# Side-chain swaps in a minibinder against a DUF2190 domain-containing protein

A loop glutamate marked one end of the binding site on the target, a DUF2190 domain-containing protein, just ahead of a strand of alternating threonines and alanines. None of the binders was made or assayed, so all structures and outcomes are predictions.

Target sequence: MSALTQPRNTQQRTGDVHDFPVAAATTVHQGGLTVLNGGYAAPGTTAVGLIAVGRAEETATAVSAGDASVRVKRGTFKFANSVAADLIAQADVGADCYIVDDQTVAKTSSANTRSVAGKIVAVDSDGVWVSVGLGL

Starting binder, 74 residues: SVNIMEMRILVKDDKKIIKKQFKLIKKKYKVYKIGVKKEKGGTYVVADIEEPYYKDLKEFLKAGAIAIKIRKKQ

Predicted structure:
């Protein structure tokens, strides 16, 4: 196939929820910050190369990669803050924050050992609102 | 009111495995409906269960579950 020489009726998806195959030997829990690792959904963890895709809208577990899929919603969600040097504060609003686990975000990448969770939208006393997902 | 969740367990089409899944679901949850559905993607044990649904799923996997989904029922 080559570049277009005429109009194309390109198919569209709408909505904020997408379905992703779950990694082998993995459970994604409803409400968790969910990532892709090599194209398979997994819970957010401290690791490099993860792509944050949103909040899991259901629990799914798979033995082999892709035995289950999980619905993930992109949007702005509240996760737990970190402490000390990684505490996210008001001045950090608009910056990236980083994945600690599937419910916790941090201010820093910890010497590039963490993947980006998303953009910080607001900071409350009990958590951080983060914009997470593909195209966000 | 009571939140009902749909639990779907992908299994081999094997009566012993299906029976184990039935027993585990009834042991761990309050069950409103339970059955077997054979679909294009395989054989599923399907149950309507009451919240709370936060249970360790490892026993299901050990008993032959290949995949498990739990989601809010309409």
């Amino acid at each position: 196939m080559s570049a277009l020489t005429q109009p194309r009726n390109t198919q569209q998806r709408t909505g904020d929820v997408h379905d992703f195959p779950v990694a082998a030997a993995t459970t994604v829990h409803q409400g968790g910050l969910t990532v892709l690792n090599g194209g398979y959904a997994a819970p957010g963890t401290t690791a490099v190369g993860l792509i944050a895709v949103g909040r899991a809208e259901e629990t799914a577990t798979a033995v082999s990669a892709g035995d289950a899929s999980v619905r993930v919603k992109r949007g702005t969600f509240k996760f737990a803050n970190s402490v000390a040097a990684d505490l996210i504060a008001q001045a950090d609003v608009g910056a990236d924050c980083y994945i600690v686990d599937d419910q916790t975000v941090a201010k820093t990448s910890s010497a590039n050992t963490r993947s980006v969770a998303g953009k910080i939208v607001a900071v409350d006393s009990d958590g951080v609102w983060v914009s997470v997902g593909l195209g966000l | 009111s009571v939140n009902i969740m749909e639990m779907r367990i992908l299994v081999k089409d094997d009566k012993k495995i299906i029976k184990k899944q039935f027993k585990l679901i009834k042991k761990k949850y309050k069950v409103y409906k339970i059955g077997v559905k054979k679909e294009k993607g395989g054989t599923y044990v399907v149950a309507d269960i009451e919240e709370p649904y936060y249970k360790d799923l490892k026993e299901f996997l050990k008993a032959g579950a290949i995949a498990i989904k739990i989601r809010k029922k309409q």

The binder's fourth strand paired with the target through backbone hydrogen bonds. Each variant was built on the best design so far, called the template, and compared with it. Residues belong to the binder unless assigned to the target.

## The pairing strand and its surroundings

The first variant had asparagine in place of Ile70, whose backbone bonded to target Thr59. It ranked far worse and had no reliable binding pose. Asparagine can form the same backbone bond, so the loss may reflect weaker packing or its lower preference for strands.

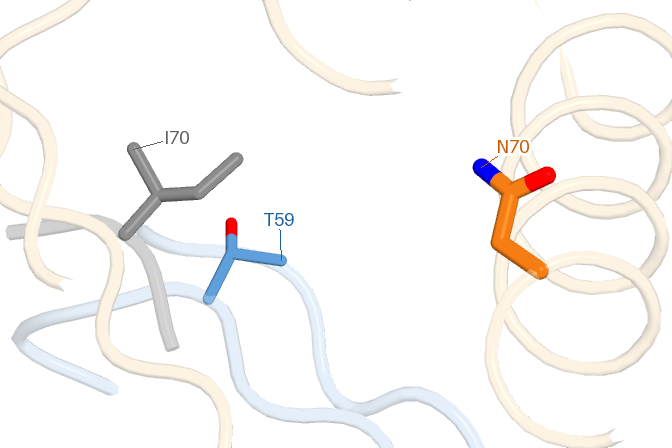
Asparagine (orange) in place of Ile70 (gray), overlaid on the template's pose beside target Thr59 (blue). Throughout, dashed lines are the polar contacts of just the one model drawn; the description keeps to bonds found in a majority of the models.

The next combined tryptophan in place of Leu61, valine in place of Ile66 and serine in place of Lys69. Leu61 had grazed target Thr61 and Val63, while Ile66 bonded to target Val63 and lay against Asp67. Lys69 had formed a salt bridge with target Glu58 and a hydrogen bond to the backbone of target Ser69. The predicted effect was strongly negative. No dependable complex emerged, and the blame could not be divided among the swaps.

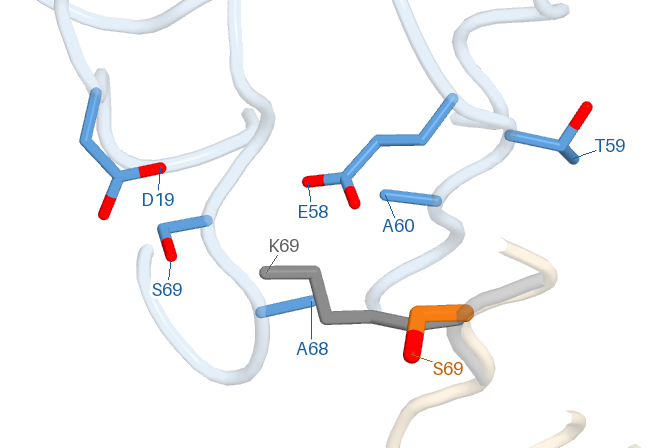
Serine in place of Lys69, overlaid on the template's pose near target Glu58 and Ser69.

Phenylalanine in place of Ile70, the backbone partner of target Thr59, underperformed badly in silico. The binder could not be placed with confidence, suggesting that hydrophobicity alone was not enough here.

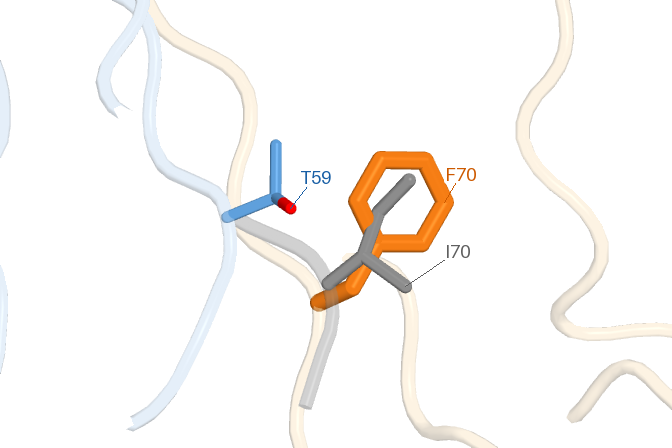
Phenylalanine in place of Ile70, beside target Thr59.

Proline in place of Lys72 changed a residue with no lasting target contact. This variant ranked far better and became the template. Pro72 rested against target Gln30, and Lys69 gained contact with target Ala60. The ring probably supplied a small packing surface while stiffening the end of the strand.

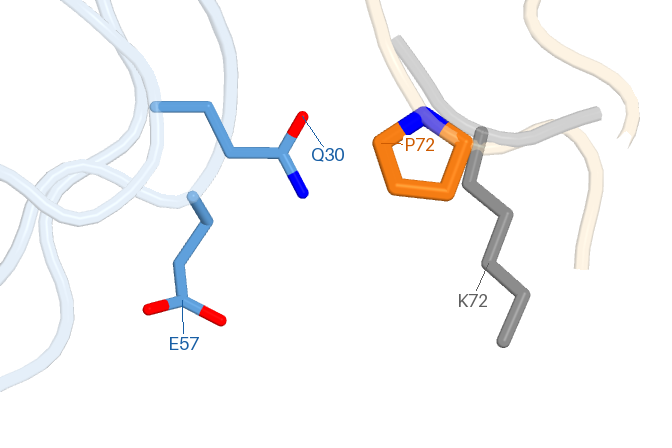
Proline in place of Lys72, with target Gln30 and Glu57.

Arginine in place of Ile66, serine in place of Ala67 and glutamine in place of Arg71 came together. The old residues had contacted, respectively, target Val63 and Asp67, target Asp67 and Ala68, and target Glu58. The combination ranked far worse. Its pose was uncertain, perhaps because two nonpolar contacts had turned polar.

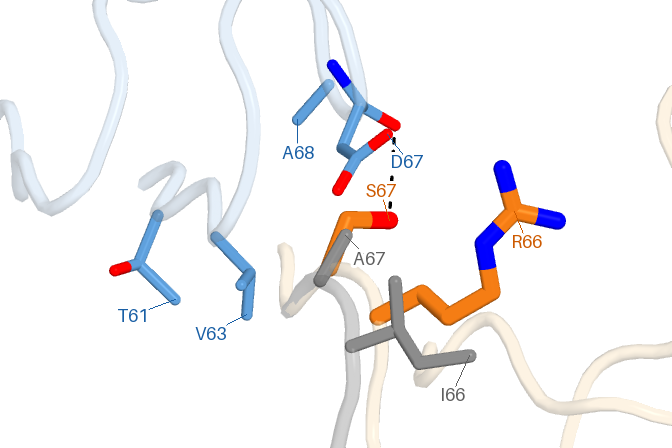
Arginine in place of Ile66 and serine in place of Ala67, near target Val63, Asp67 and Ala68.

Glycine in place of Ala67 removed the methyl group lying against target Asp67 and Ala68. The predicted effect was large and negative. Gly67 only brushed the target, and Lys69 lost target Ala60 while gaining a hydrogen bond to target Ser69. Reduced packing and a more flexible strand were plausible causes.

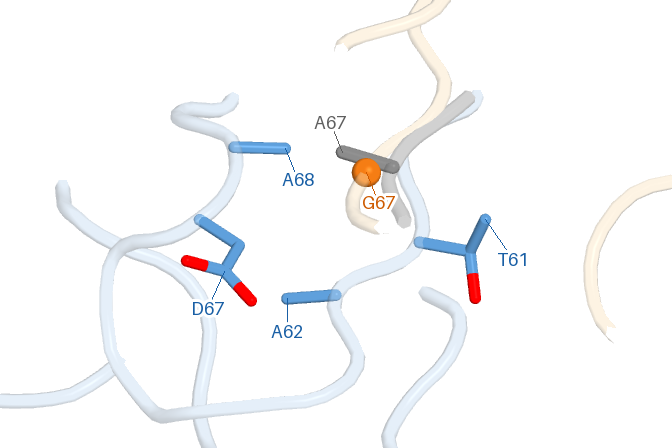
Glycine in place of Ala67, with target Thr61, Ala62, Asp67 and Ala68.

## The first helix and the strand's end

Lysine in place of Phe22, a first-helix residue without steady target contact, underperformed in silico. Lysine made no such contact either, so any explanation probably lay within the binder's own fold.

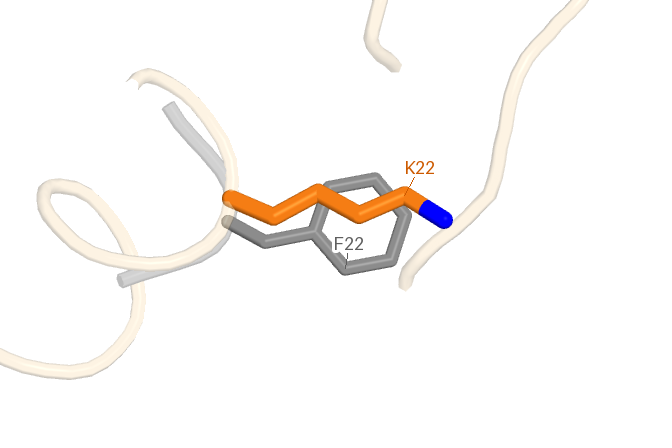
Lysine in place of Phe22, with no target residue near enough to show.

With threonine in place of Pro72, which had leaned on target Gln30, the design ranked far worse. It lacked a trustworthy pose, consistent with proline offering a rigidity that neither threonine nor lysine could provide.

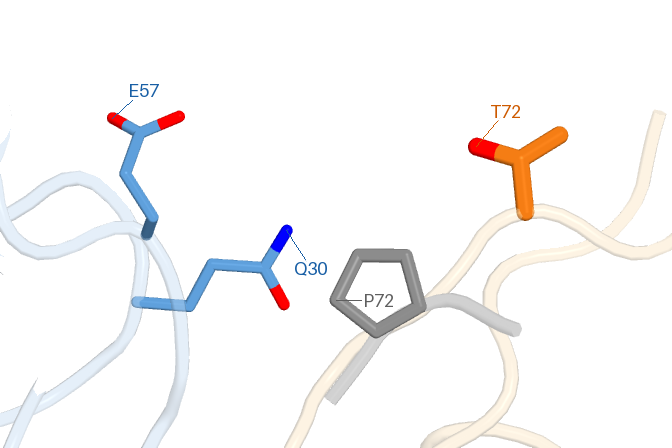
Threonine in place of Pro72, overlaid on the template's pose near target Gln30 and Glu57.

## Across the binding face

One variant carried phenylalanine in place of Lys55, alanine in place of Leu57 and lysine in place of Ile66. Lys55 had no regular partner, Leu57 skimmed target Thr27, Thr59 and Thr61, and Ile66 engaged target Val63 and Asp67. The predicted effect was negative. Phe55 met target Thr27 and Thr59, and Ala57 met target Thr61, but Lys66 lost the backbone bond and kept only glancing contacts. That loss may have outweighed the new packing.

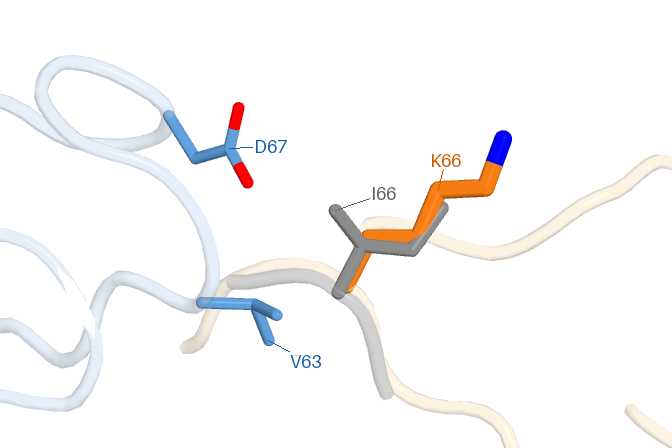
Lysine in place of Ile66 in the combined variant, with target Val63 and Asp67.

Threonine in place of Ile70, opposite target Thr59, underperformed by a wide margin in silico. The backbone bond survived, so the contacts did not explain the result. Together with asparagine and phenylalanine, this suggested a need for both isoleucine's branched shape and its nonpolar character.

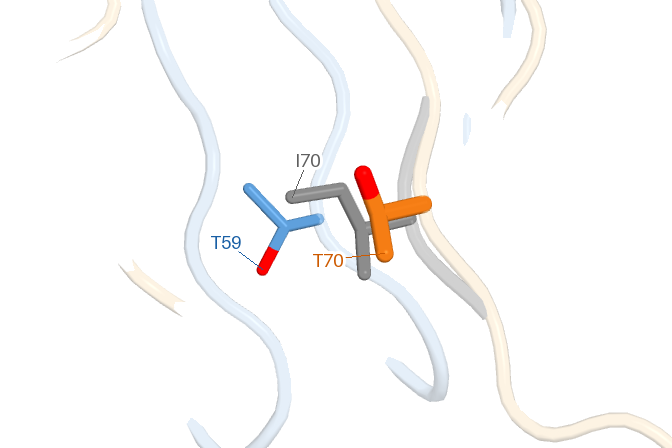
Threonine in place of Ile70, beside target Thr59.

Lysine in place of Ile66, the partner of target Val63 and Asp67, was then tried alone. It ranked worse. The backbone bond to target Val63 remained, but packing against target Asp67 disappeared and no salt bridge replaced it. A compact hydrophobic side chain apparently suited this spot better than a complementary charge.

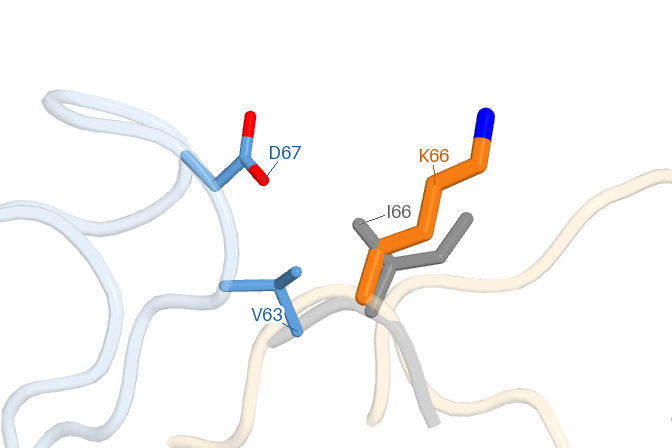
Lysine alone in place of Ile66, with target Val63 and Asp67.

Asparagine in place of Leu10 altered a first-strand residue that only just reached target Asp67. The predicted effect was sharply negative, and the pose became unreliable. So faint a contact hardly accounted for this; disturbed packing within the binder seemed likelier.

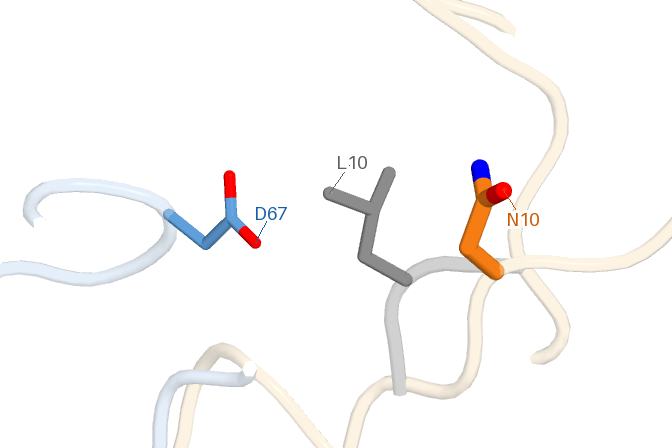
Asparagine in place of Leu10, overlaid on the template's pose near target Asp67.

Glutamine in place of Met5 was combined with leucine in place of Lys55 and methionine in place of Ile68. Met5 had grazed target Gln30, Lys55 had no steady contact, and Ile68 shared a backbone bond with target Thr61. The variant ranked far worse. Neither Gln5 nor Leu55 engaged the target, but Met68 kept the bond and packed against target Thr61. Lys69 added a hydrogen bond to target Ser69, and Arg71 a salt bridge to target Glu58. These contacts left the drop unexplained.

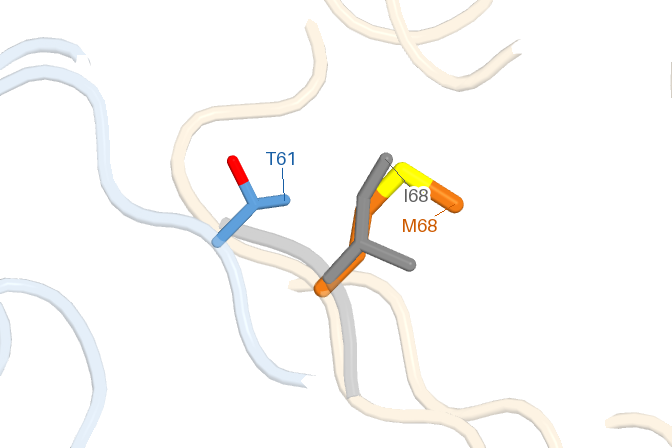
Methionine in place of Ile68, beside target Thr61.

## The second helix, its loop and the pairing strand

Lysine in place of Gly42 came with alanine in place of Leu57 and isoleucine in place of Leu61. Gly42 had no persistent contact, Leu57 lightly touched target Thr27, Thr59 and Thr61, and Leu61 sat against target Thr61. The variant outperformed the template in silico, and all three swaps were carried forward. Lys42 stayed off the target, Ala57 brushed target Thr61, and Ile61 packed against target Val63. The helix may have fitted more closely, although no single swap could be credited.

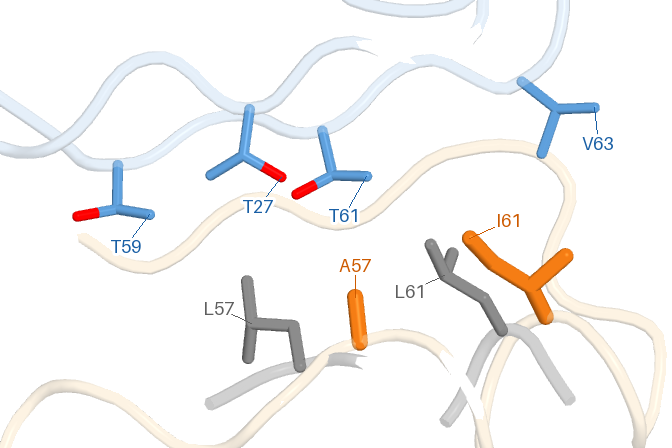
Isoleucine in place of Leu61 and alanine in place of Leu57, with target Thr27, Thr59, Thr61 and Val63.

Next came tryptophan in place of Ile68, arginine in place of Lys69 and tyrosine in place of Arg71. Ile68 had bonded to target Thr61, Lys69 had engaged target Glu58, Ala60 and Ser69, and Arg71 had rested on target Glu58. The predicted effect was strongly negative. Most contacts persisted, Trp68 and Ile70 packed against target Thr59, and Arg69 formed salt bridges with target Asp19 and Glu58. However, Arg69 also approached the target's own Arg71, so charge repulsion or aromatic bulk may have outweighed the gains.

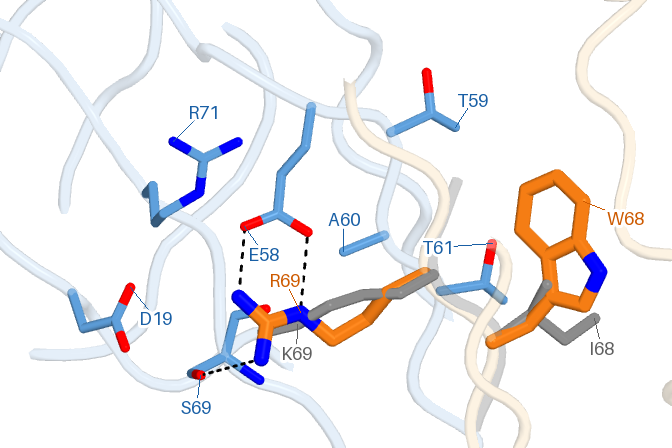
Arginine in place of Lys69 and tryptophan in place of Ile68, near target Asp19, Glu58, Thr59, Thr61 and Arg71.

Phenylalanine in place of Lys55, a loop residue with no stable target contact, was tried on its own. It ranked better and became the template. The ring lay against target Thr27 and Thr59, whose methyl groups probably offered a suitable nonpolar patch.

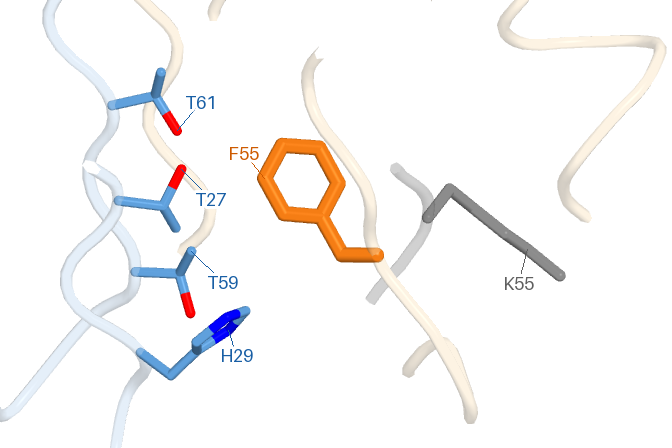
Phenylalanine in place of Lys55, with target Thr27, His29, Thr59 and Thr61.

Phenylalanine in place of Ile61, which had packed against target Val63, underperformed severely in silico. No convincing pose was found, possibly because the ring was too large for the space between helix and target.

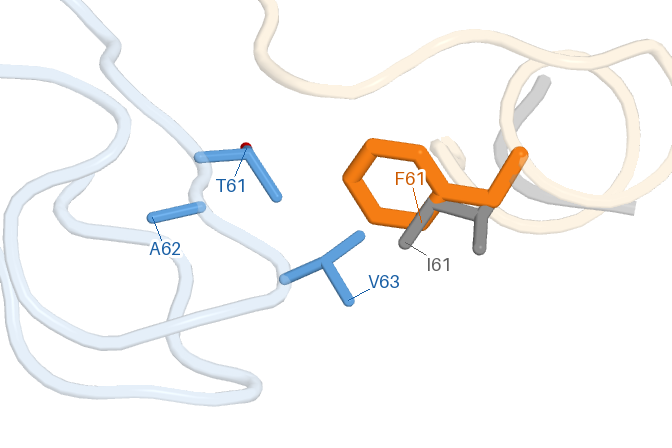
Phenylalanine in place of Ile61, with target Thr61, Ala62 and Val63.

Histidine in place of Lys69 changed the partner of target Glu58 and Ser69. The predicted effect was roughly neutral, and the template kept lysine. His69 lost the salt bridge but retained the bond to the backbone of target Ser69 and packed against target Ala60 and Ala68. Arg71 now bridged to target Glu58, which may have compensated.

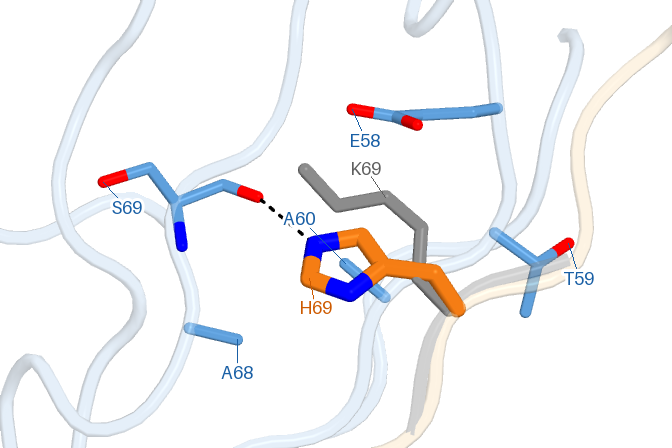
Histidine in place of Lys69, near target Glu58, Ala60, Ala68 and Ser69.

Isoleucine in place of Met7 and asparagine in place of Asp56 accompanied phenylalanine in place of Ile61. Of the old residues, only Ile61 had a steady partner, target Val63. The variant ranked far worse and could not be positioned reliably. Phe61 had done the same alone, making it the likeliest cause.

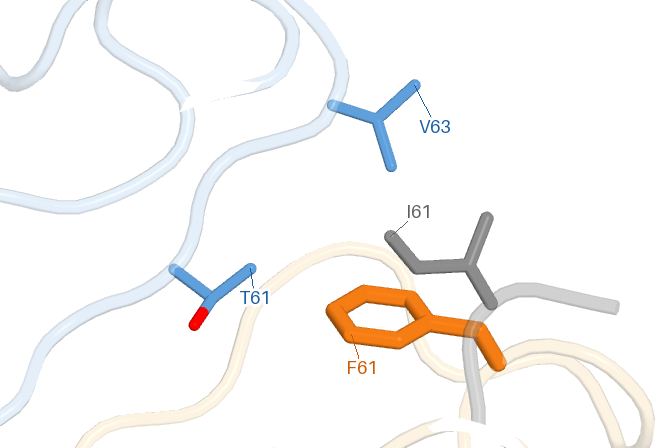
Phenylalanine in place of Ile61 in the combined variant, with target Thr61 and Val63.

## The interface as a whole

The best design carried Lys42, Phe55, Ala57, Ile61 and Pro72. It ranked far better than the start, and its interface was predicted with confidence.

Final binder: SVNIMEMRILVKDDKKIIKKQFKLIKKKYKVYKIGVKKEKGKTYVVADIEEPYYFDAKEFIKAGAIAIKIRPKQ

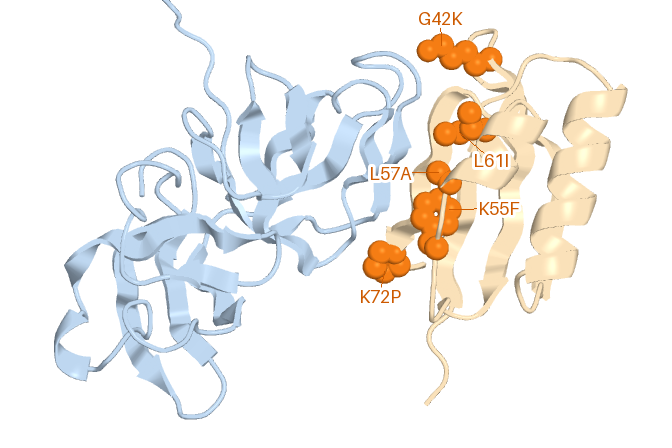
The final complex, with the target pale blue, the binder pale orange and side chains differing from the start as orange spheres.

The predictions favored a strand whose backbone paired with target Val63, Thr61 and Thr59 through Ile66, Ile68 and Ile70. They preferred a small alanine at position 67, against target Asp67 and Ala68, and proline at 72, against target Gln30. Position 69 accepted lysine or histidine, each bonding to the backbone of target Ser69 while a positive side chain paired with target Glu58. Beside the strand, they favored phenylalanine at 55, over target Thr27 and Thr59, and the aliphatic pair Ala57 and Ile61, which was supported only as a group with Lys42.

The predictions argued against glycine at 67, lysine at 66, polar or aromatic residues at 70 and aromatic bulk at 61. They also disfavored polar replacements for Leu10 and Phe22, even though those residues had little or no contact with the target.